# Side-chain swaps in a minibinder against an Immunity protein 40 domain

## Starting design

The starting design is a 75-residue minibinder that lays its first strand alongside a strand of its target, an Immunity protein 40 domain-containing protein from Deminuibacter soli. All structures here are predicted, and every binding outcome is computed from them rather than measured.

Target sequence: MQLMNFYAARIPILGGDIYECTNNVMSSNYDNWYCDKLPGEATDEFLNRSIMKSKNYIEAYQNKDPDKIFFVLVPAI

Starting binder: SNYPISTLVPLGYDDDGNPLYAFVSMDVDEGEIDEVLVLDEDGEILERYDADELDAVPDEVLEIAESLYRALFGA

The two are predicted to dock like this:
Amino acid sequence: MQLMNFYAARIPILGGDIYECTNNVMSSNYDNWYCDKLPGEATDEFLNRSIMKSKNYIEAYQNKDPDKIFFVLVPAI
Amino acid sequence: SNYPISTLVPLGYDDDGNPLYAFVSMDVDEGEIDEVLVLDEDGEILERYDADELDAVPDEVLEIAESLYRALFGA
Repeated sequence: MQLMNFYAARIPILGGDIYECTNNVMSSNYDNWYCDKLPGEATDEFLNRSIMKSKNYIEAYQNKDPDKIFFVLVPAI
Repeated sequence: SNYPISTLVPLGYDDDGNPLYAFVSMDVDEGEIDEVLVLDEDGEILERYDADELDAVPDEVLEIAESLYRALFGA
């Protein structure tokens, strides 16, 4: 019970968008993901699921040009 | 596998009342902010602040970006 301060820095990720920079304009290429809290889901369960979903999406996306692709995340702040 | 991660933060409004946004990019390996872009609502880059120019960026914006980094890569 008294171990909470080792977990305290993490915040759920509601989703993200993929942006590309072209001709001085940052714009979405319409690829995205989202993670809404489920009914009855505990806060810790949502936190872990949302972070894992974001990491998995980013890692699976890696076959795009990494110098032009930006992962724009939406934290639950 | 080492892409910059980013977040978009509302930055207020220009003199004409149009919304502005900070596009904050972070280096995953170093855990530091690489740059902050000021965007209008159409995504046009109006200003660019490099890592050594961040004193021009509101602390609130920088703190949101650091919180995002900790959410993804923190202990």

Binder S6 pairs its backbone with target F71 and L73. Binder F23, on the second strand, covers a hydrophobic patch of target Y19, M26, F70 and V72, while loop residues G43 and I45 form backbone hydrogen bonds with target M26 and N24, respectively. The binder's helix rests L68 and L72 against target L73.

Each trial applies one or more swaps to the template, the best binder so far, and is judged against it.

## Trial 1: D42V+E44Y

Scoring D42V+E44Y suggests essentially unchanged binding, so the template stays. In this binder loop, Y44 trades a hydrogen bond to target N24 for packing against N24 and V25, perhaps an even exchange. Position 42 remains peripheral.

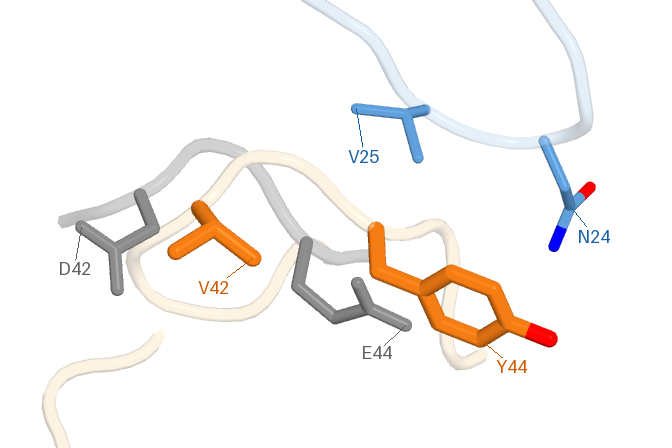
D42V+E44Y beside target N24 and V25, with old side chains gray, new ones orange and target residues blue. In every panel, a dashed line is a polar contact in that particular model; the text goes by what most predictions agree on, which may be fewer bonds.

## Trial 2: F23M

F23M is expected to leave binding about as it is, and is not adopted. Methionine still meets target Y19 and M26 but loses F70 and V72. A flexible hydrophobic chain apparently covers enough of this patch.

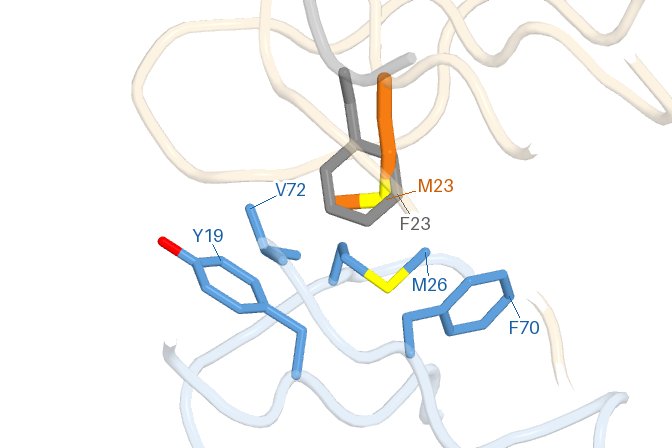
F23M with target Y19, M26, F70 and V72.

## Trial 3: S6T+F23N+A75R

S6T+F23N+A75R severely compromises predicted affinity. The binder cannot be placed reliably, so its new contacts are unknown. Polar asparagine plausibly suits the hydrophobic patch poorly, but its effect is inseparable from the swaps in the pairing strand and at the previously unengaged terminus.

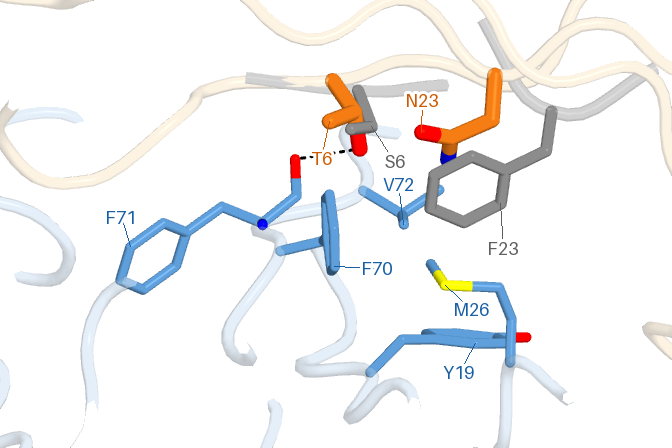
S6T+F23N with target Y19, M26, F70, F71 and V72.

## Trial 4: Y3R+S6A

The computed effect of Y3R+S6A on binding is an improvement, and both first-strand swaps enter the template. Y3 only grazes the target, whereas R3, in a shifted pose, hydrogen-bonds to the backbone of target I58, E59 and Y61 and lies against F71. A6 preserves the strand pairing, which binder P4 now extends. Arginine's reach and hydrogen-bond donors may explain the gain, though neither swap is tested alone.

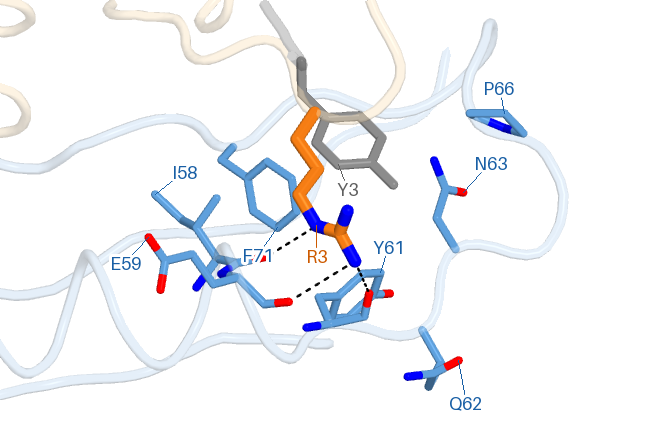
Y3R with target I58, E59, Y61 and F71.

## Trial 5: E60R+V61I+L72Y

Modelling E60R+V61I+L72Y suggests better binding, and this variant becomes the template. Of these helix positions, 60 and 61 stay off the interface. Y72 retains leucine's contacts with target K55 and L73 and adds I13, S54 and I58. Fuller coverage of this largely nonpolar site may help, although indirect effects of the other swaps remain possible.

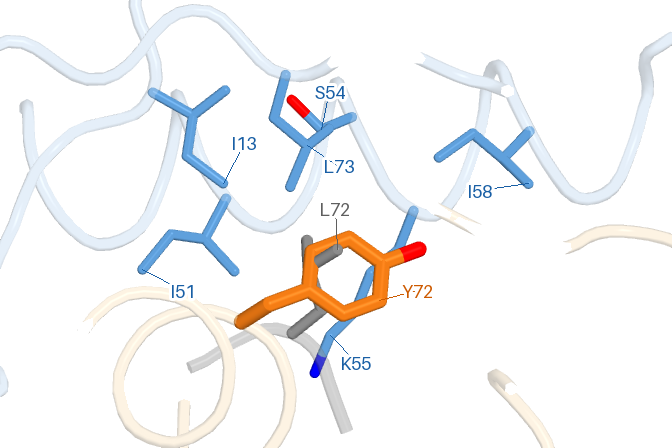
L72Y with target I13, S54, K55, I58 and L73.

## Trial 6: G43L+L68F

G43L+L68F is expected to weaken binding greatly. L43 adds packing with target Y19 and M26, and F68 with target I11, but binder I5 loses target L73, and binder N2 and E44 lose hydrogen bonds. The extra bulk may unsettle the fit, or the loop may need glycine's backbone freedom.

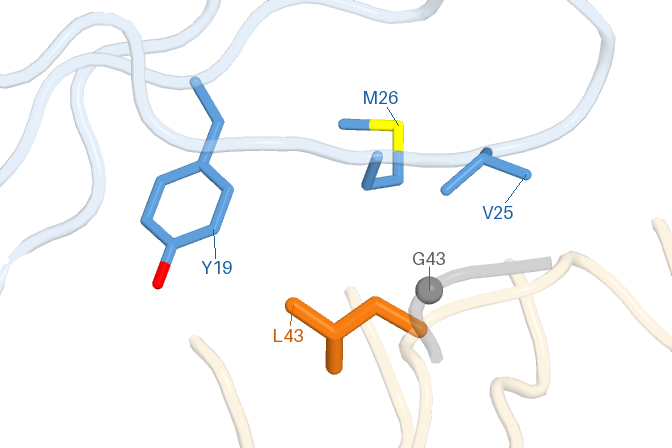
G43L with target Y19, V25 and M26.

## Trial 7: S25I+S67F

S25I+S67F leaves predicted affinity roughly intact and is not carried forward. On the second strand, I25 meets target F70 just as serine does. On the helix, F67 turns a glancing contact into packing with target F6 and I11. Binder A6 loses target V72, possibly offsetting that gain.

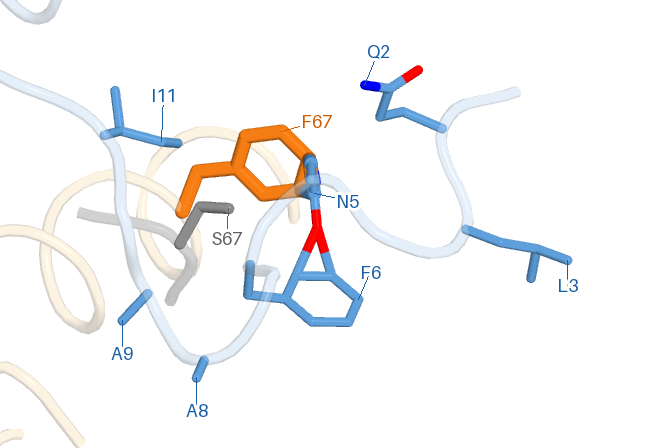
S67F with target L3, F6, A9 and I11.

## Trial 8: P4Y+F73M

The modelled effect of P4Y+F73M is improved binding, and the template takes both swaps. Y4 keeps proline's contacts with target F70 and F71 and also lies along target K68, which gains a salt bridge to binder D34. Near the helix end, M73 replaces a faint contact with a backbone hydrogen bond to target K55. Either site could supply the benefit.

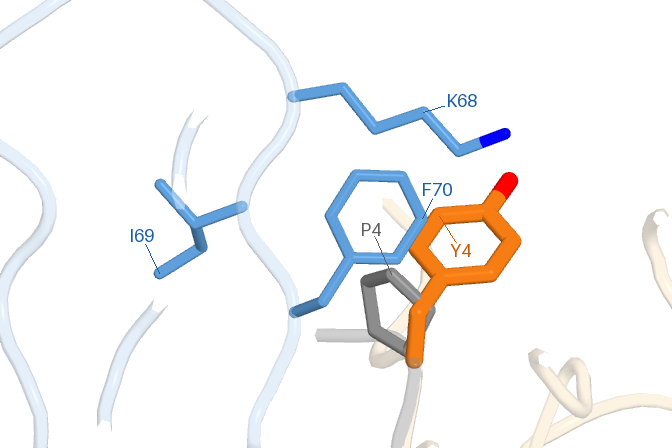
P4Y with target K68, I69 and F70.

## Trial 9: Y4L

Scoring Y4L suggests little change in binding, and the template keeps Y4. Leucine likewise contacts target K68 and F70 and maintains the backbone bond to F71, so the ring and hydroxyl appear dispensable.

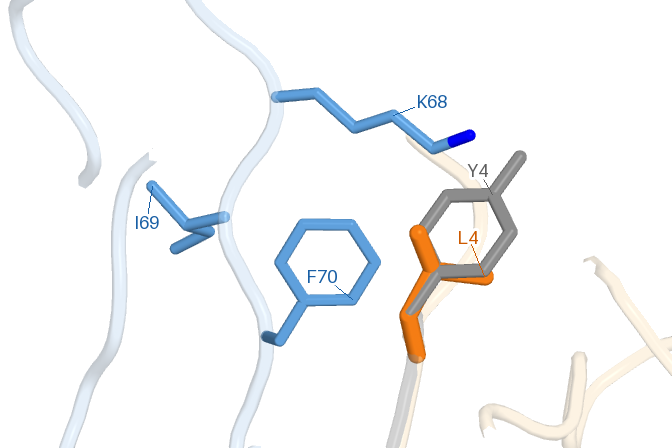
Y4L with target K68, I69 and F70.

## Trial 10: R70D+Y72K+M73F

R70D+Y72K+M73F is expected to weaken binding. The pose moves and all three helix positions disengage, giving up target F6 and the site around target I13, K55 and L73. Placing a charge at the nonpolar anchor, position 72, is one likely cause.

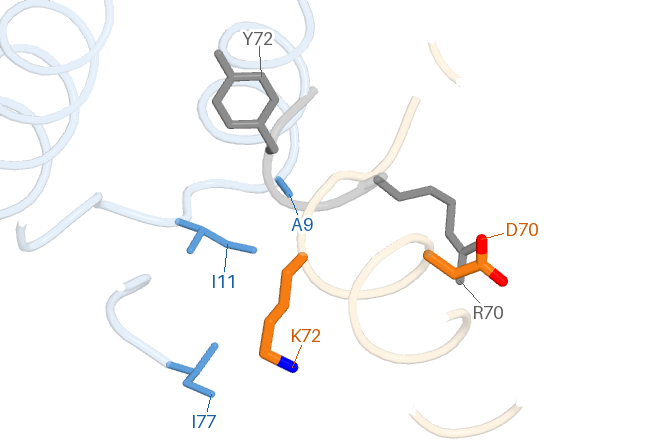
R70D+Y72K with target A9, I11 and I77, the old binder overlaid on the new pose.

## Trial 11: R3L+F23V+Y72S

R3L+F23V+Y72S sharply lowers predicted affinity. L3 lacks arginine's hydrogen bond to target I58, V23 no longer reaches target Y19 or V72, and S72 leaves its site for target F6 as the binder repositions. Disturbing these anchors together probably explains the size of the loss.

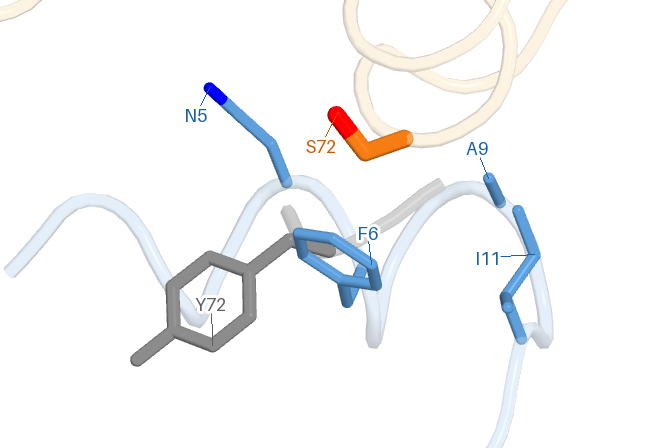
Y72S with target N5, F6, A9 and I11, the old binder overlaid on the new pose.

## Trial 12: E66D+M73P

The computed effect of E66D+M73P on binding is a reduction. Position 66 makes no lasting contact in either form. P73 loses the backbone bond to target K55, the pose changes, and binder Y72 parts from target L73. Proline, lacking an amide hydrogen, may distort the end of the helix.

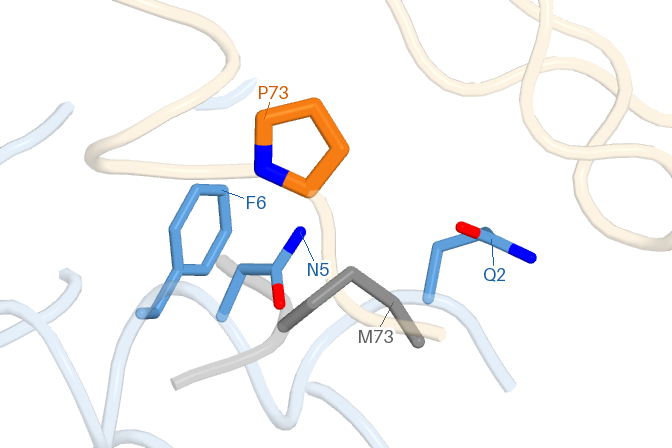
M73P with target Q2, N5 and F6, the old binder overlaid on the new pose.

## Trial 13: Y72K

Modelling Y72K alone suggests poorer binding. Lysine holds none of tyrosine's contacts with target I13, S54, K55, I58 and L73, and binder L68 slips off target L73 in the altered pose. A positive charge seems unwelcome among these hydrophobic residues and beside target K55.

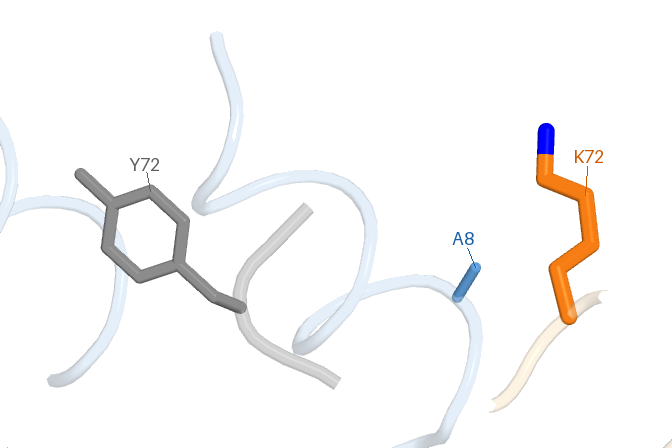
Y72K with target A8, the old binder overlaid on the new pose.

## Trial 14: Y72V

Y72V is expected to improve binding and joins the template. Valine gives up target I58 but retains I13, S54, K55 and L73, so a compact hydrophobic group appears sufficient. Binder N2 gains hydrogen bonds to the backbone of target P66, D67 and I69. Those also arise with Y72K, so they cannot alone explain the improvement.

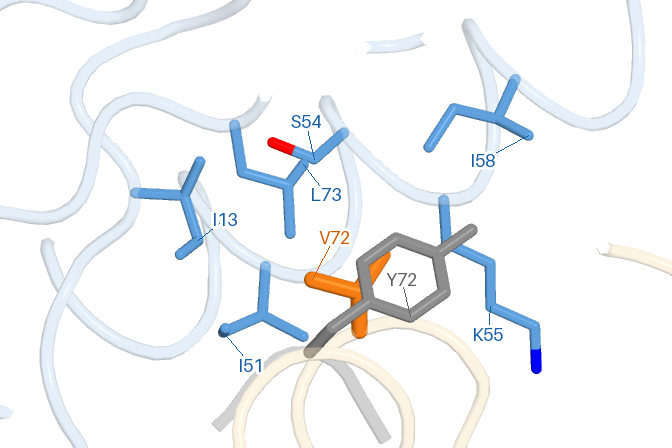
Y72V with target I13, S54, K55, I58 and L73.

## Trial 15: L68N+V72F

L68N+V72F compromises predicted affinity. N68 still touches target P75, while F72 exchanges target I13 for I58, which loses its contacts with binder I5 and V28. The ring may displace those neighbors, or asparagine may be a poor partner for the nonpolar proline.

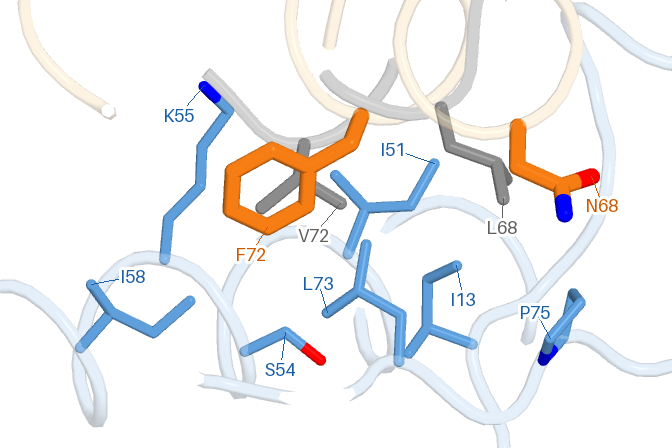
L68N+V72F with target I13, K55, I58, L73 and P75.

## Trial 16: L37K+M73Q

The modelled effect of L37K+M73Q is reduced binding. K37, on the third strand, makes firmer contact with target M26, and position 73 remains marginal. Elsewhere, binder V28 loses target I58 and F71, and the salt bridge to target K68 breaks. The local contacts do not explain these losses.

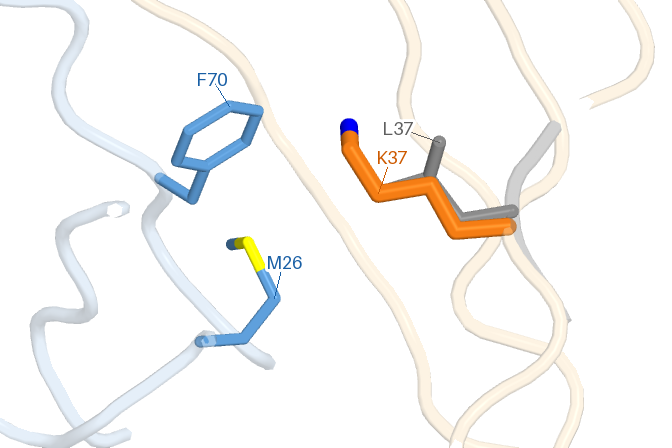
L37K with target M26 and F70.

## Trial 17: F23M+G43F+M73E

Scoring F23M+G43F+M73E suggests much poorer binding. M23 loses target V72, F43 adds packing with target Y19 and M26, and E73 only brushes target K55. The salt bridge to target K68 also disappears. Because F23M is tolerated on an earlier template, suspicion falls on replacing G43, as in trial 6, though M73E may contribute.

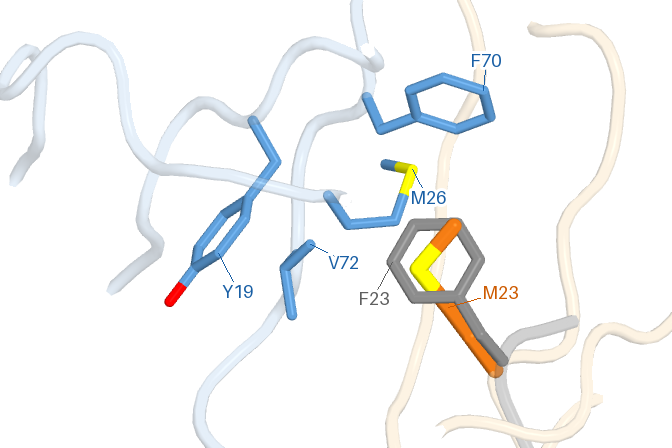
F23M with target Y19, M26, F70 and V72.

## Trial 18: Y4R+F23I

Y4R+F23I is expected to weaken binding. R4 preserves the strand pairing but brings positive charge close to target K68, while I23 gives up target F70 and V72 and scarcely reaches M26. Repulsion and an uncovered patch may both count, despite a new salt bridge from binder E35 to target K68.

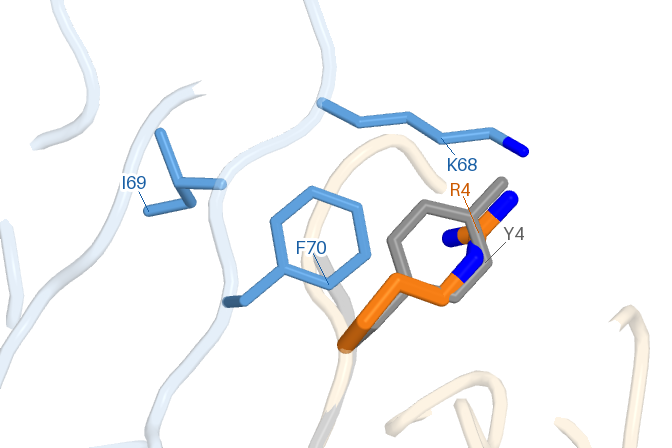
Y4R with target K68, I69 and F70.

## Final design: Y3R+P4Y+S6A+E60R+V61I+L72V+F73M

The best design is the template from trial 14. Its interface is confidently modelled, and its predicted binding is far better than that of the starting design.

Final binder: SNRYIATLVPLGYDDDGNPLYAFVSMDVDEGEIDEVLVLDEDGEILERYDADELDAVPDRILEIAESLYRAVMGA

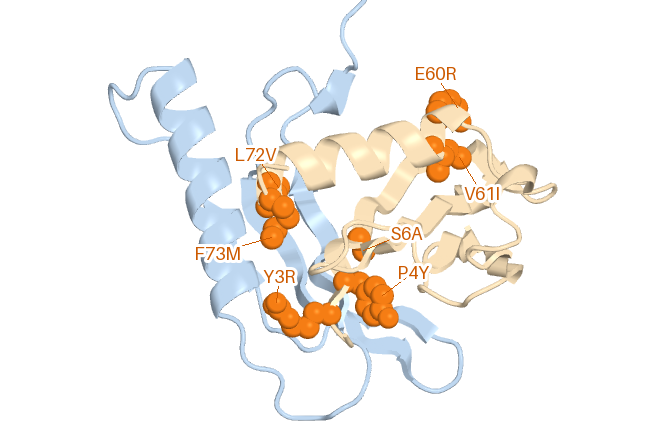
The final complex, with the target pale blue, the binder pale orange and side chains that differ from the start as orange spheres.

## What the target wants from a binder

The predictions favor an interface built on backbone pairing: binder positions 2, 4 and 6 with target I69, F71 and L73, and binder 43 and 45 with target M26 and N24. Along the first strand, they favor arginine at 3 together with alanine at 6, and tyrosine or leucine at 4, with binder D34 nearby to complement target K68.

Two hydrophobic anchors complete the interface. Binder position 23 appears to need the reach of phenylalanine or methionine to cover the patch around target M26. Position 72 does best with compact valine against target I13, K55 and L73, and lysine there lowers predicted binding by itself.

Other cautions rest on combined swaps and are less certain: avoid bulky replacements for binder G43, polar or beta-branched residues at 23, positive charge at 4 or 37, proline at 73, and replacing L68. Added contact alone does not ensure better predicted binding, particularly when existing contacts are lost elsewhere.